Target: the bacterial plasmid maintenance system killer protein.

Target sequence: MSAPPFELLFTTEAEKVIVDLRSQQQFASKFKKVRKALRLLEQEGPRHPGSHSHDDKSVPGPEGATLWESYVENRTPSAWRIWWIYGPGEGQLTIVTIGPHP

Starting nanobody, numbered sequentially along the chain: QVKLEESGGGLVQAGGSLRLSCAASERADSIKYMAWFRQAPGAEREFVAVISWRSGNAYYADSVKGRFTISRDNAKVTVYLQMNNLKREDTAVYFCAVSREFYGPNWGEEDWYWGQGTQVTVSS

Backbone model:
Amino acid sequence: MSAPPFELLFTTEAEKVIVDLRSQQQFASKFKKVRKALRLLEQEGPRHPGSHSHDDKSVPGPEGATLWESYVENRTPSAWRIWWIYGPGEGQLTIVTIGPHP
Amino acid sequence: QVKLEESGGGLVQAGGSLRLSCAASERADSIKYMAWFRQAPGAEREFVAVISWRSGNAYYADSVKGRFTISRDNAKVTVYLQMNNLKREDTAVYFCAVSREFYGPNWGEEDWYWGQGTQVTVSS
Repeated sequence: MSAPPFELLFTTEAEKVIVDLRSQQQFASKFKKVRKALRLLEQEGPRHPGSHSHDDKSVPGPEGATLWESYVENRTPSAWRIWWIYGPGEGQLTIVTIGPHP
Repeated sequence: QVKLEESGGGLVQAGGSLRLSCAASERADSIKYMAWFRQAPGAEREFVAVISWRSGNAYYADSVKGRFTISRDNAKVTVYLQMNNLKREDTAVYFCAVSREFYGPNWGEEDWYWGQGTQVTVSS
């Protein structure tokens, strides 16, 4: 079982979200929360209590991999989440997408 | 410290083209993104385009999609901006920028490294 720090990999969709949030002033507050959540996954790992990670059994991940969900924001109805999977390599997490929960 | 040298700016008629270049003087292995921003007189600096150094994926502001292309040369640690079908509203000082973090602070924050800028003027 791999231990932090993890290497974060980003799908094209996730990278676009990061670039969009990072490059526009109106998203500065939201992006600060996203950065904090990503740093926590990378430096402390997905088992850290602050990530609030859990598997999302309602949506299968790529090629049947377990899709995991971690919180960007707590205690709001449309709180943003990070969806991710373990791998593909040892010590890696692949960020699939980032955004508000439906 | 990363040093950035922009070139390729100038005066061009509307509908014309220019190609900007920006070379970084420091180690490429620490670079995550290279980007172009621009600032027109009396306006705030605005995002134009960015390229992810590792993936080569490019992302654009809506105002330039389809007209501008960002590209890179890894060996020269150089980013380019091909600007086609130029319009008067593209007139600005264009700044090259570098970020060493995939998800670093918003572009208005301290962690970006900036070039001196190159003037692009589009005449009618």

None of these binders was made or assayed, so every structure and binding effect is a prediction.

## Mutant 1: S52L, Y103R

The binder's Ser52, in CDR2, hydrogen-bonded to target Glu15. Its Tyr103, in CDR3, lay against target Leu8, Phe10, Arg35, Leu38 and Arg39 and hydrogen-bonded to Glu42. The mutant was predicted to bind far worse than the start and had no reliable pose. Leucine cannot replace serine's hydroxyl, and the target's arginines may have repelled the new one.

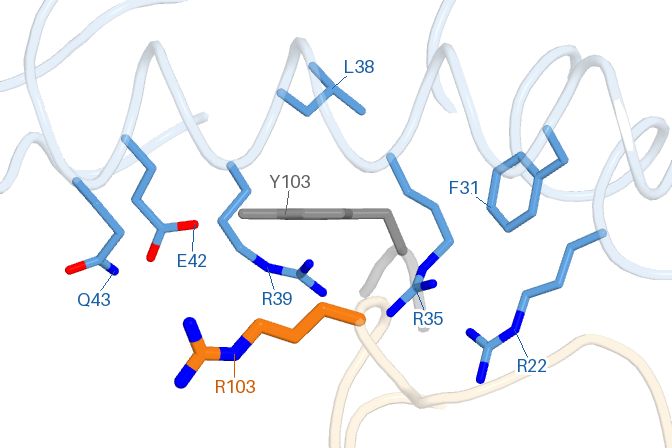
Y103R on the earlier pose, with the old side chain gray, the new one orange and target residues, including Arg35, Arg39 and Glu42, blue. Throughout, dashed lines are the polar contacts of just the one model drawn; the description keeps to bonds found in a majority of the models.

## Mutant 2: P105Y, N106Y

In CDR3, Pro105 rested on target Arg35, while Asn106 hydrogen-bonded to the target backbone at Leu21, Arg22 and Gln24. Predicted binding was far worse, and no dependable complex emerged. Two bulky rings probably disrupted a closely fitted turn.

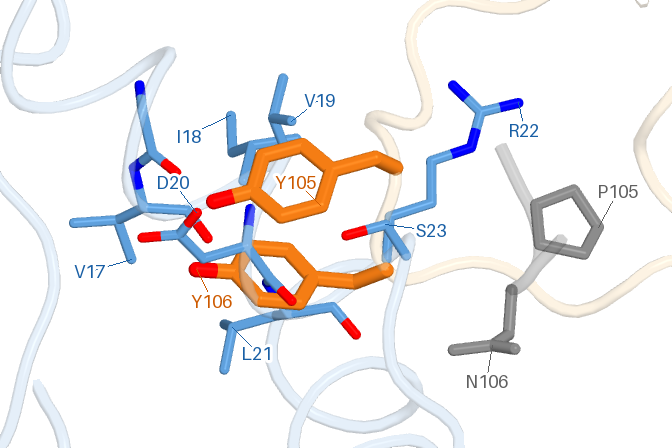
P105Y and N106Y overlaid on the earlier pose near target Leu21, Arg22 and Ser23.

## Mutant 3: S52G, G104F

These swaps removed the Ser52 hydroxyl facing target Glu15 and enlarged Gly104, whose backbone bonded to target Arg22. The pair was predicted to bind far worse. With no trustworthy pose, crowding around the phenylalanine was only a plausible cause.

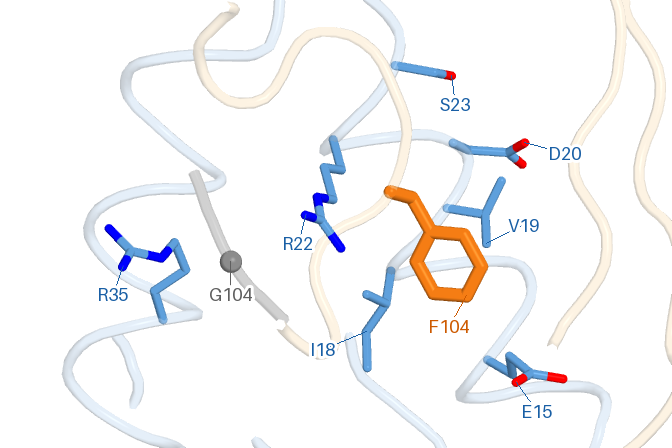
G104F on the earlier pose beside target Ile18, Val19 and Arg22.

## Mutant 4: S52R, E101H

Ser52 bonded to target Glu15, and CDR3's Glu101 reached target Arg22 through its backbone. Swapping both gave far worse predicted binding and left the placement uncertain. Although arginine complements Glu15 in charge, it may have been too long for a serine's site.

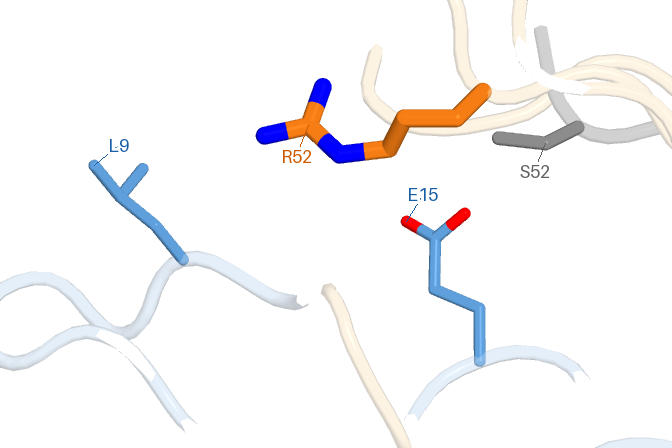
S52R with target Leu9 and Glu15.

## Mutant 5: R54E, Y103T

CDR2's Arg54 only grazed target Glu7 and Leu9, whereas Tyr103 filled the patch around target Phe10 and Leu38. This mutant was predicted to bind worse and could not be placed reliably. Threonine probably covered too little of the patch, though the charge reversal may also have mattered.

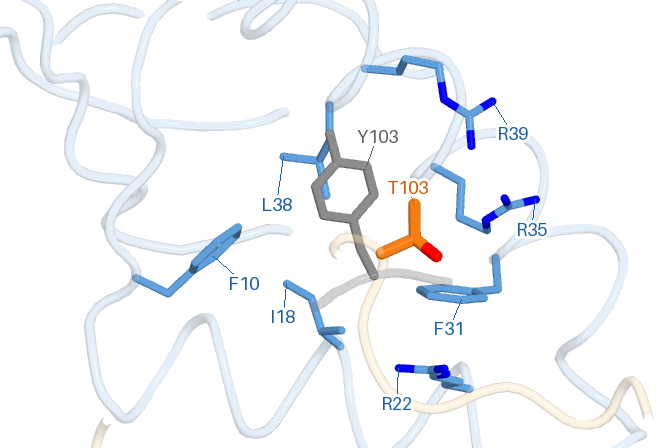
Y103T on the earlier pose among target Phe10, Arg35 and Leu38.

## Mutant 6: S55N, W112Q

Ser55 in CDR2 brushed target Glu15, and Trp112 in CDR3 leaned on target Arg22. The mutant was predicted to bind better and replaced the start as the working design. Asn55 and Gln112 touched those same partners only lightly, and the binder's Trp107 lost its packing on target Gln25. The contacts did not explain the gain.

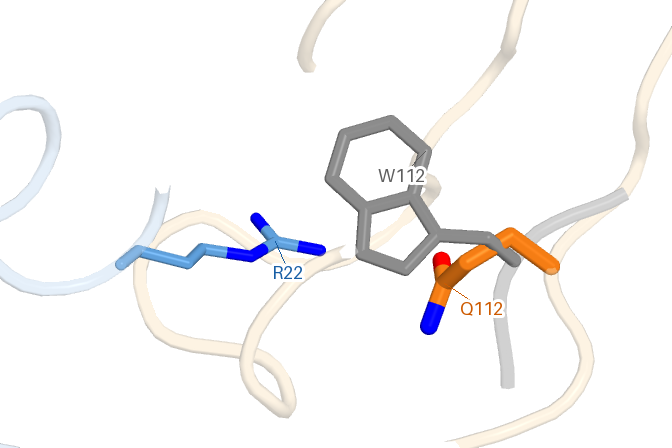
W112Q beside target Arg22.

## Mutant 7: Y59M, G104L

CDR2's Tyr59 hydrogen-bonded to target Glu15 and lay across it, Lys16 and Val19. The binder's Gly104 bonded to target Arg22. Against the working design, predicted binding was far worse, with no credible pose. Losing the tyrosine's ring and hydroxyl, crowding the glycine site, or both could have been responsible.

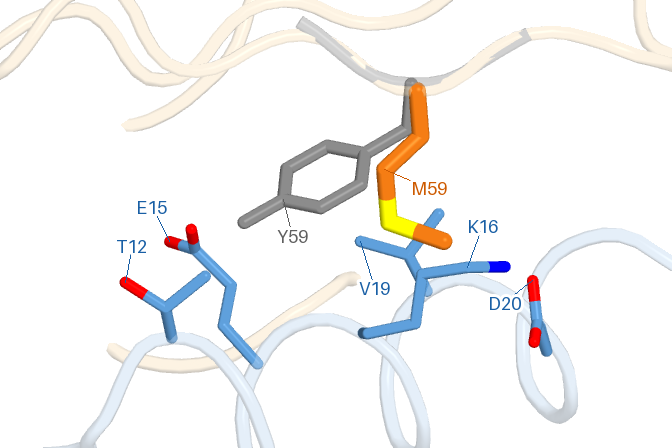
Y59M on the earlier pose near target Glu15, Lys16 and Val19.

## Mutant 8: N57G, S99T

Asn57 in CDR2 hydrogen-bonded to target Thr12, as Ser99 in CDR3 did to target Arg22. The prediction was for worse binding. Gly57 merely skimmed target Glu15, and Thr99 held no lasting contact. The binder's Phe102 gained contacts, but its Tyr33 and Val50 came off target Val19. The lost bonds and packing apparently outweighed the gains.

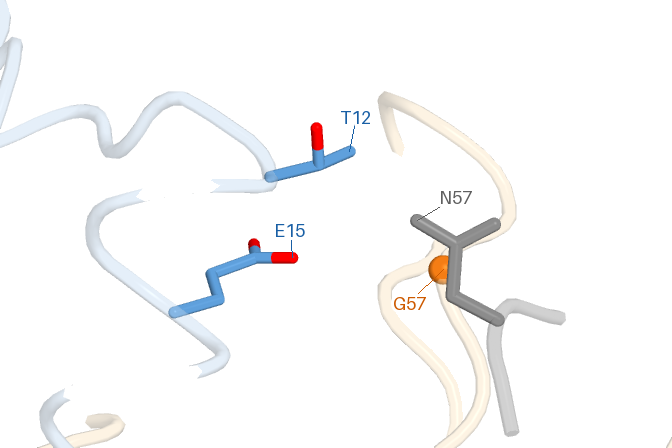
N57G with target Thr12 and Glu15.

## Mutant 9: R54F, G108L

Arg54 made only glancing contact with target Leu9, as did CDR3's Gly108 with target Gln25. Predicted to bind better, this mutant became the working design. Leu108 settled against target Gln24 and Gln25, while Phe54 found no steady partner. Elsewhere, Phe37 met target Ser23, Asn55 bonded to target Glu15, and Asn106 bonded to the backbone of target Leu21. Leucine's added packing was a likely contributor, though it was not isolated.

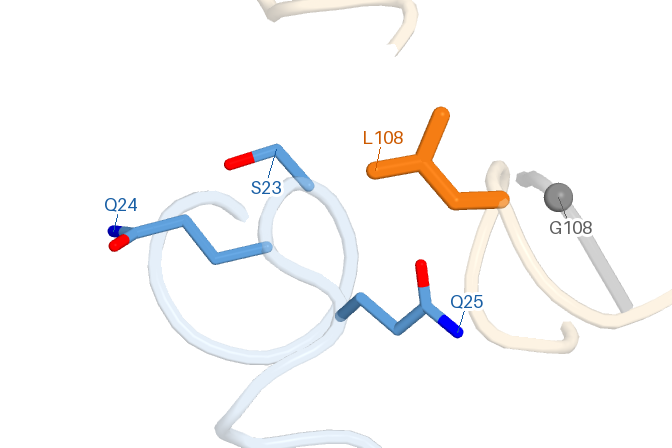
G108L beside target Ser23, Gln24 and Gln25.

## Mutant 10: L108G, E109L

Leu108 covered target Gln24 and Gln25, and its neighbor Glu109 sat against target Ala28. Modelled binding became far worse, and the pose was unresolved. This fitted a useful role for Leu108, but removing the glutamate's charge could have hurt too.

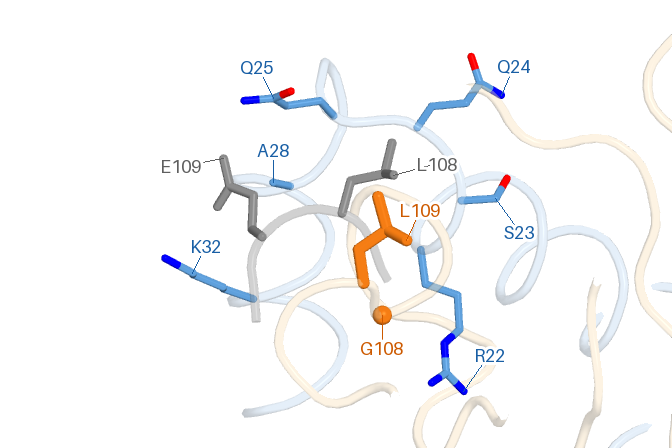
L108G and E109L on the earlier pose near target Gln24, Gln25, Ala28 and Lys32.

## Mutant 11: N57D, Y59K

Asn57 bonded to target Thr12, while Tyr59 spanned target Glu15, Lys16 and Val19. The charged replacements were predicted to bind far worse, without a reliable complex. Lysine lacks tyrosine's flat packing surface and may have been repelled by target Lys16.

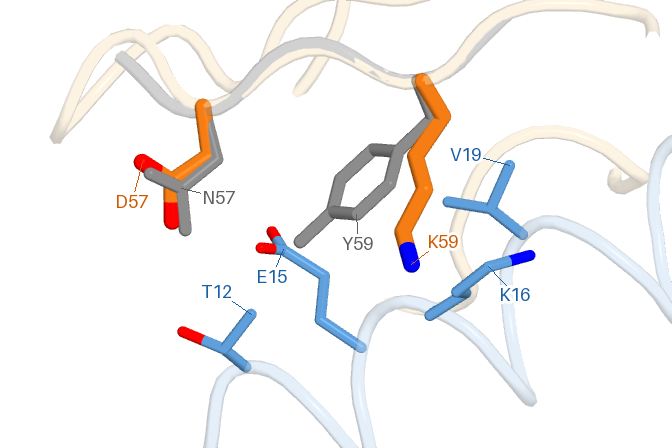
N57D and Y59K on the earlier pose with target Thr12, Glu15, Lys16 and Val19.

## Mutant 12: N106L, E109L

Asn106 bonded to the target backbone at Leu21, Arg22 and Gln24, and both it and Glu109 touched target Ala28. Far worse binding was predicted, with no convincing placement. Leucine is close to asparagine in size but has no hydrogen-bonding side chain, so lost polarity was a reasonable suspect.

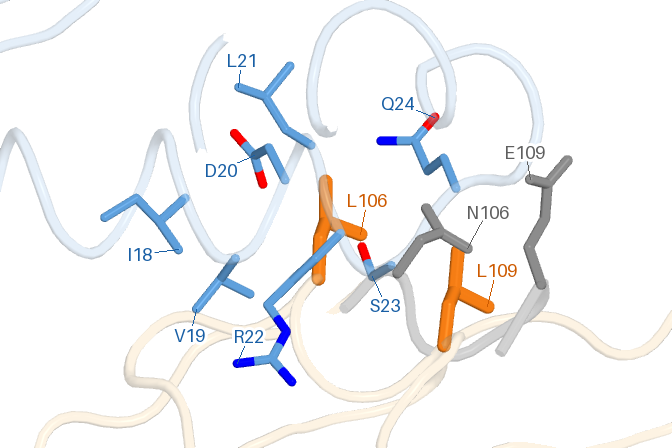
N106L and E109L on the earlier pose near target Leu21, Arg22 and Gln24.

## Mutant 13: S99D, F102S

In CDR3, Ser99 hydrogen-bonded to target Arg22 and Phe102 rested on target Phe10. Predicted binding was about the same, so the working design stayed. Asp99 formed a salt bridge with Arg22, Ser102 still touched Phe10, and Trp107 gained packing on target Val19. Either both swaps were tolerated or their effects cancelled.

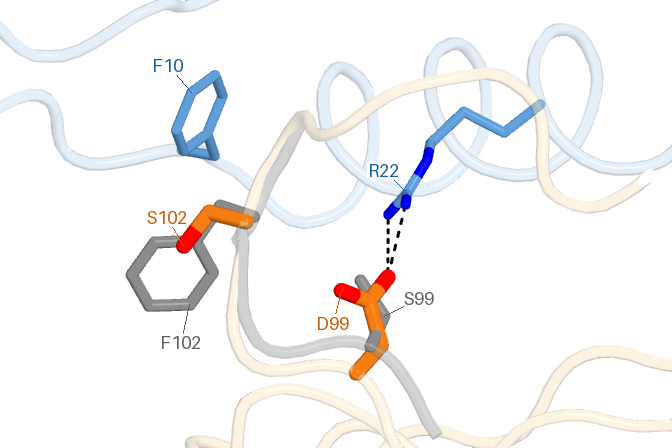
S99D and F102S with target Phe10 and Arg22.

## Mutant 14: S52P, Y59S

Ser52 and Tyr59 both hydrogen-bonded to target Glu15, with the tyrosine also covering target Lys16 and Val19. The mutant was predicted to bind far worse. Pro52 pressed against Glu15 without bonding, Ser59 scarcely reached Lys16 and Val19, and Phe37 left target Ser23. CDR2 had probably lost much of its grip on the helix.

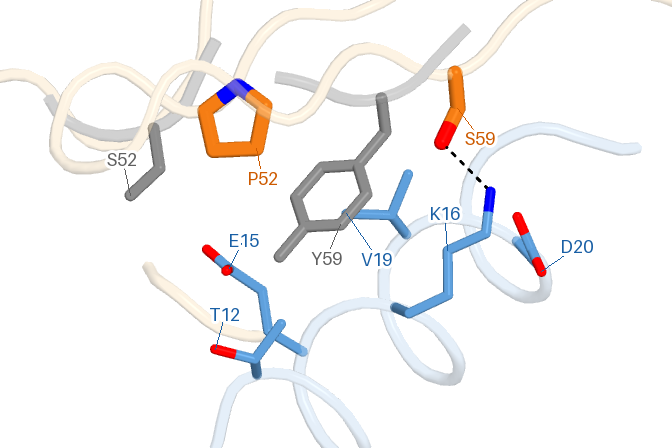
S52P and Y59S near target Glu15, Lys16 and Val19.

## Mutant 15: N106Y, E109L

Asn106 held the target backbone around Arg22, and Glu109 lay on target Ala28. Predicted binding fell far below that of the working design. The binder took a different pose, in which both new residues only grazed Arg22, suggesting that the original pair helped seat CDR3.

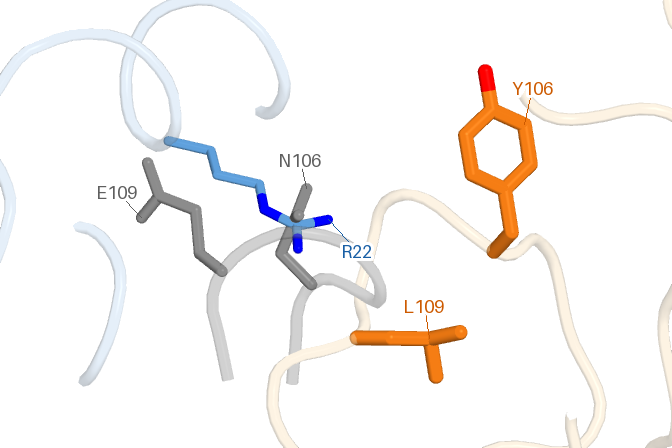
N106Y and E109L near target Arg22, with the old binder laid onto the new pose.

## Mutant 16: Y33F, F54R

CDR1's Tyr33 hydrogen-bonded to target Glu15 and packed against it and Val19, while Phe54 had no stable partner. The mutant was predicted to bind better, and both swaps entered the working design. Phe33 kept the packing, and the restored Arg54 formed a salt bridge with target Glu15 and bonded to the backbone of target Phe10. Phe102 gained contact with target Glu15 and Ile18, though Phe37 lost target Ser23. Arginine had made little contact here earlier, so removing the tyrosine hydroxyl may have opened its way to Glu15.

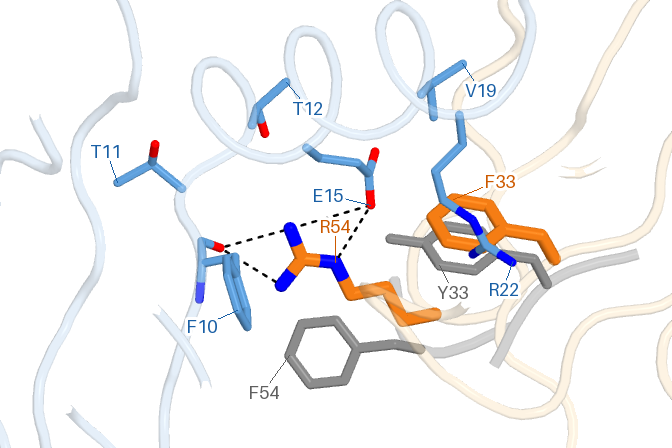
Y33F and F54R with target Phe10, Glu15 and Val19.

## Mutant 17: Y103V, E109M

Tyr103 occupied its patch, now including target Ile18. Glu109 touched target Ala28, hydrogen-bonded to Gln25 and formed a salt bridge with Lys32. The swaps made predicted binding far worse and gave no dependable pose. Valine probably lacked the ring's reach, and methionine could not pair with lysine's charge.

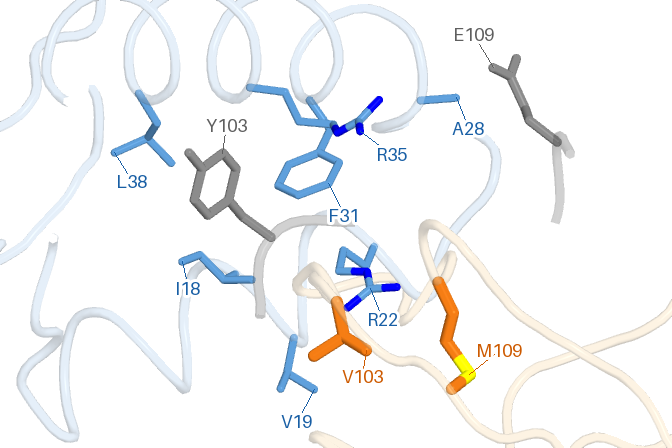
Y103V and E109M on the earlier pose near target Ile18, Ala28, Arg35 and Leu38.

## Mutant 18: N106Y, L108Y

Asn106 bonded to the backbone of target Leu21, Arg22 and Gln24, and Leu108 lay over target Gln24 and Gln25. This mutant was predicted to bind far worse. Tyr106 made its own packing and bonded to the backbone of Gln24 and Gln25, and Tyr108 touched Gln25. However, Pro105 came off target Arg35, and Trp107 lost its backbone bond to target Arg22 and its packing on Ser23. The rings seemed to gain contacts by displacing their neighbors.

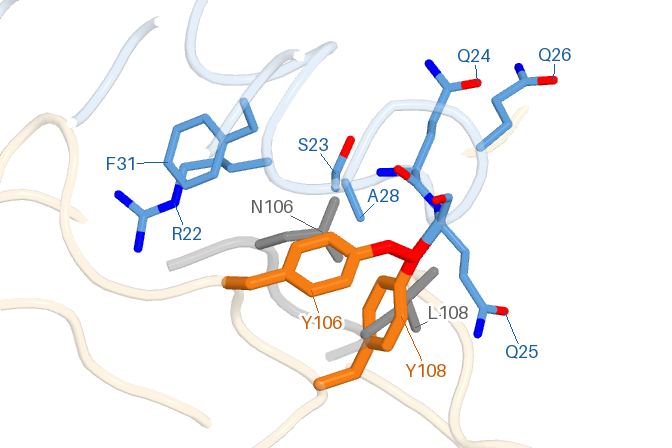
N106Y and L108Y among target Arg22, Gln24, Gln25 and Ala28.

## What the predictions favored

Mutant 16 was the best design and was predicted to bind far better than the start, with moderate confidence in its modelled interface. It carried Y33F, S55N, G108L and W112Q, with position 54 back at arginine.

Final sequence: QVKLEESGGGLVQAGGSLRLSCAASERADSIKFMAWFRQAPGAEREFVAVISWRNGNAYYADSVKGRFTISRDNAKVTVYLQMNNLKREDTAVYFCAVSREFYGPNWLEEDQYWGQGTQVTVSS

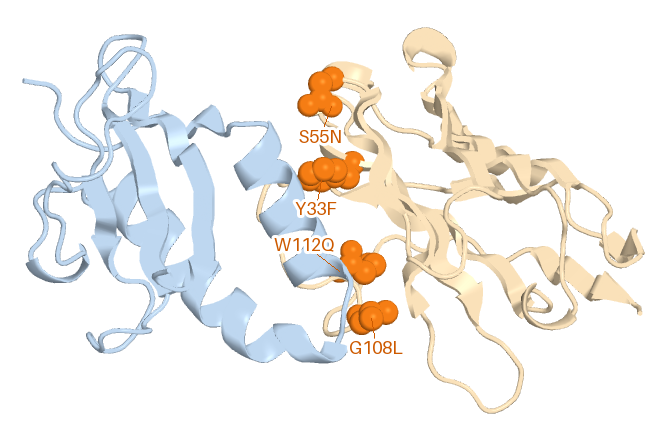
The final complex, with the target pale blue, the binder pale orange and side chains that differ from the start as orange spheres.

The predictions favored a binder that surrounded target Glu15 with hydrogen-bond donors: a small Ser52, a positive Arg54, Asn55 and Tyr59. Alongside them, the binder's Phe33, Val50 and Tyr59 gave target Val19 a nonpolar surface.

In CDR3, they favored a large aromatic with a polar tip at 103, spanning the patch from target Phe10 to Glu42. The loop through Gly104, Pro105, Asn106 and Trp107 held target Arg22 largely by backbone bonds, with a compact amide preferred at 106. A hydrophobic Leu108 suited target Gln24 and Gln25, and an acidic Glu109 suited target Lys32. Binder positions 99 and 102 accepted aspartate and serine together, and 112 did not need tryptophan.

The swaps to avoid were those that added bulk at 104 to 106, removed the tyrosines at 59 or 103, or replaced Ser52, Asn106 or Glu109. Because every mutant carried a pair of swaps, these single-position preferences remained inferences.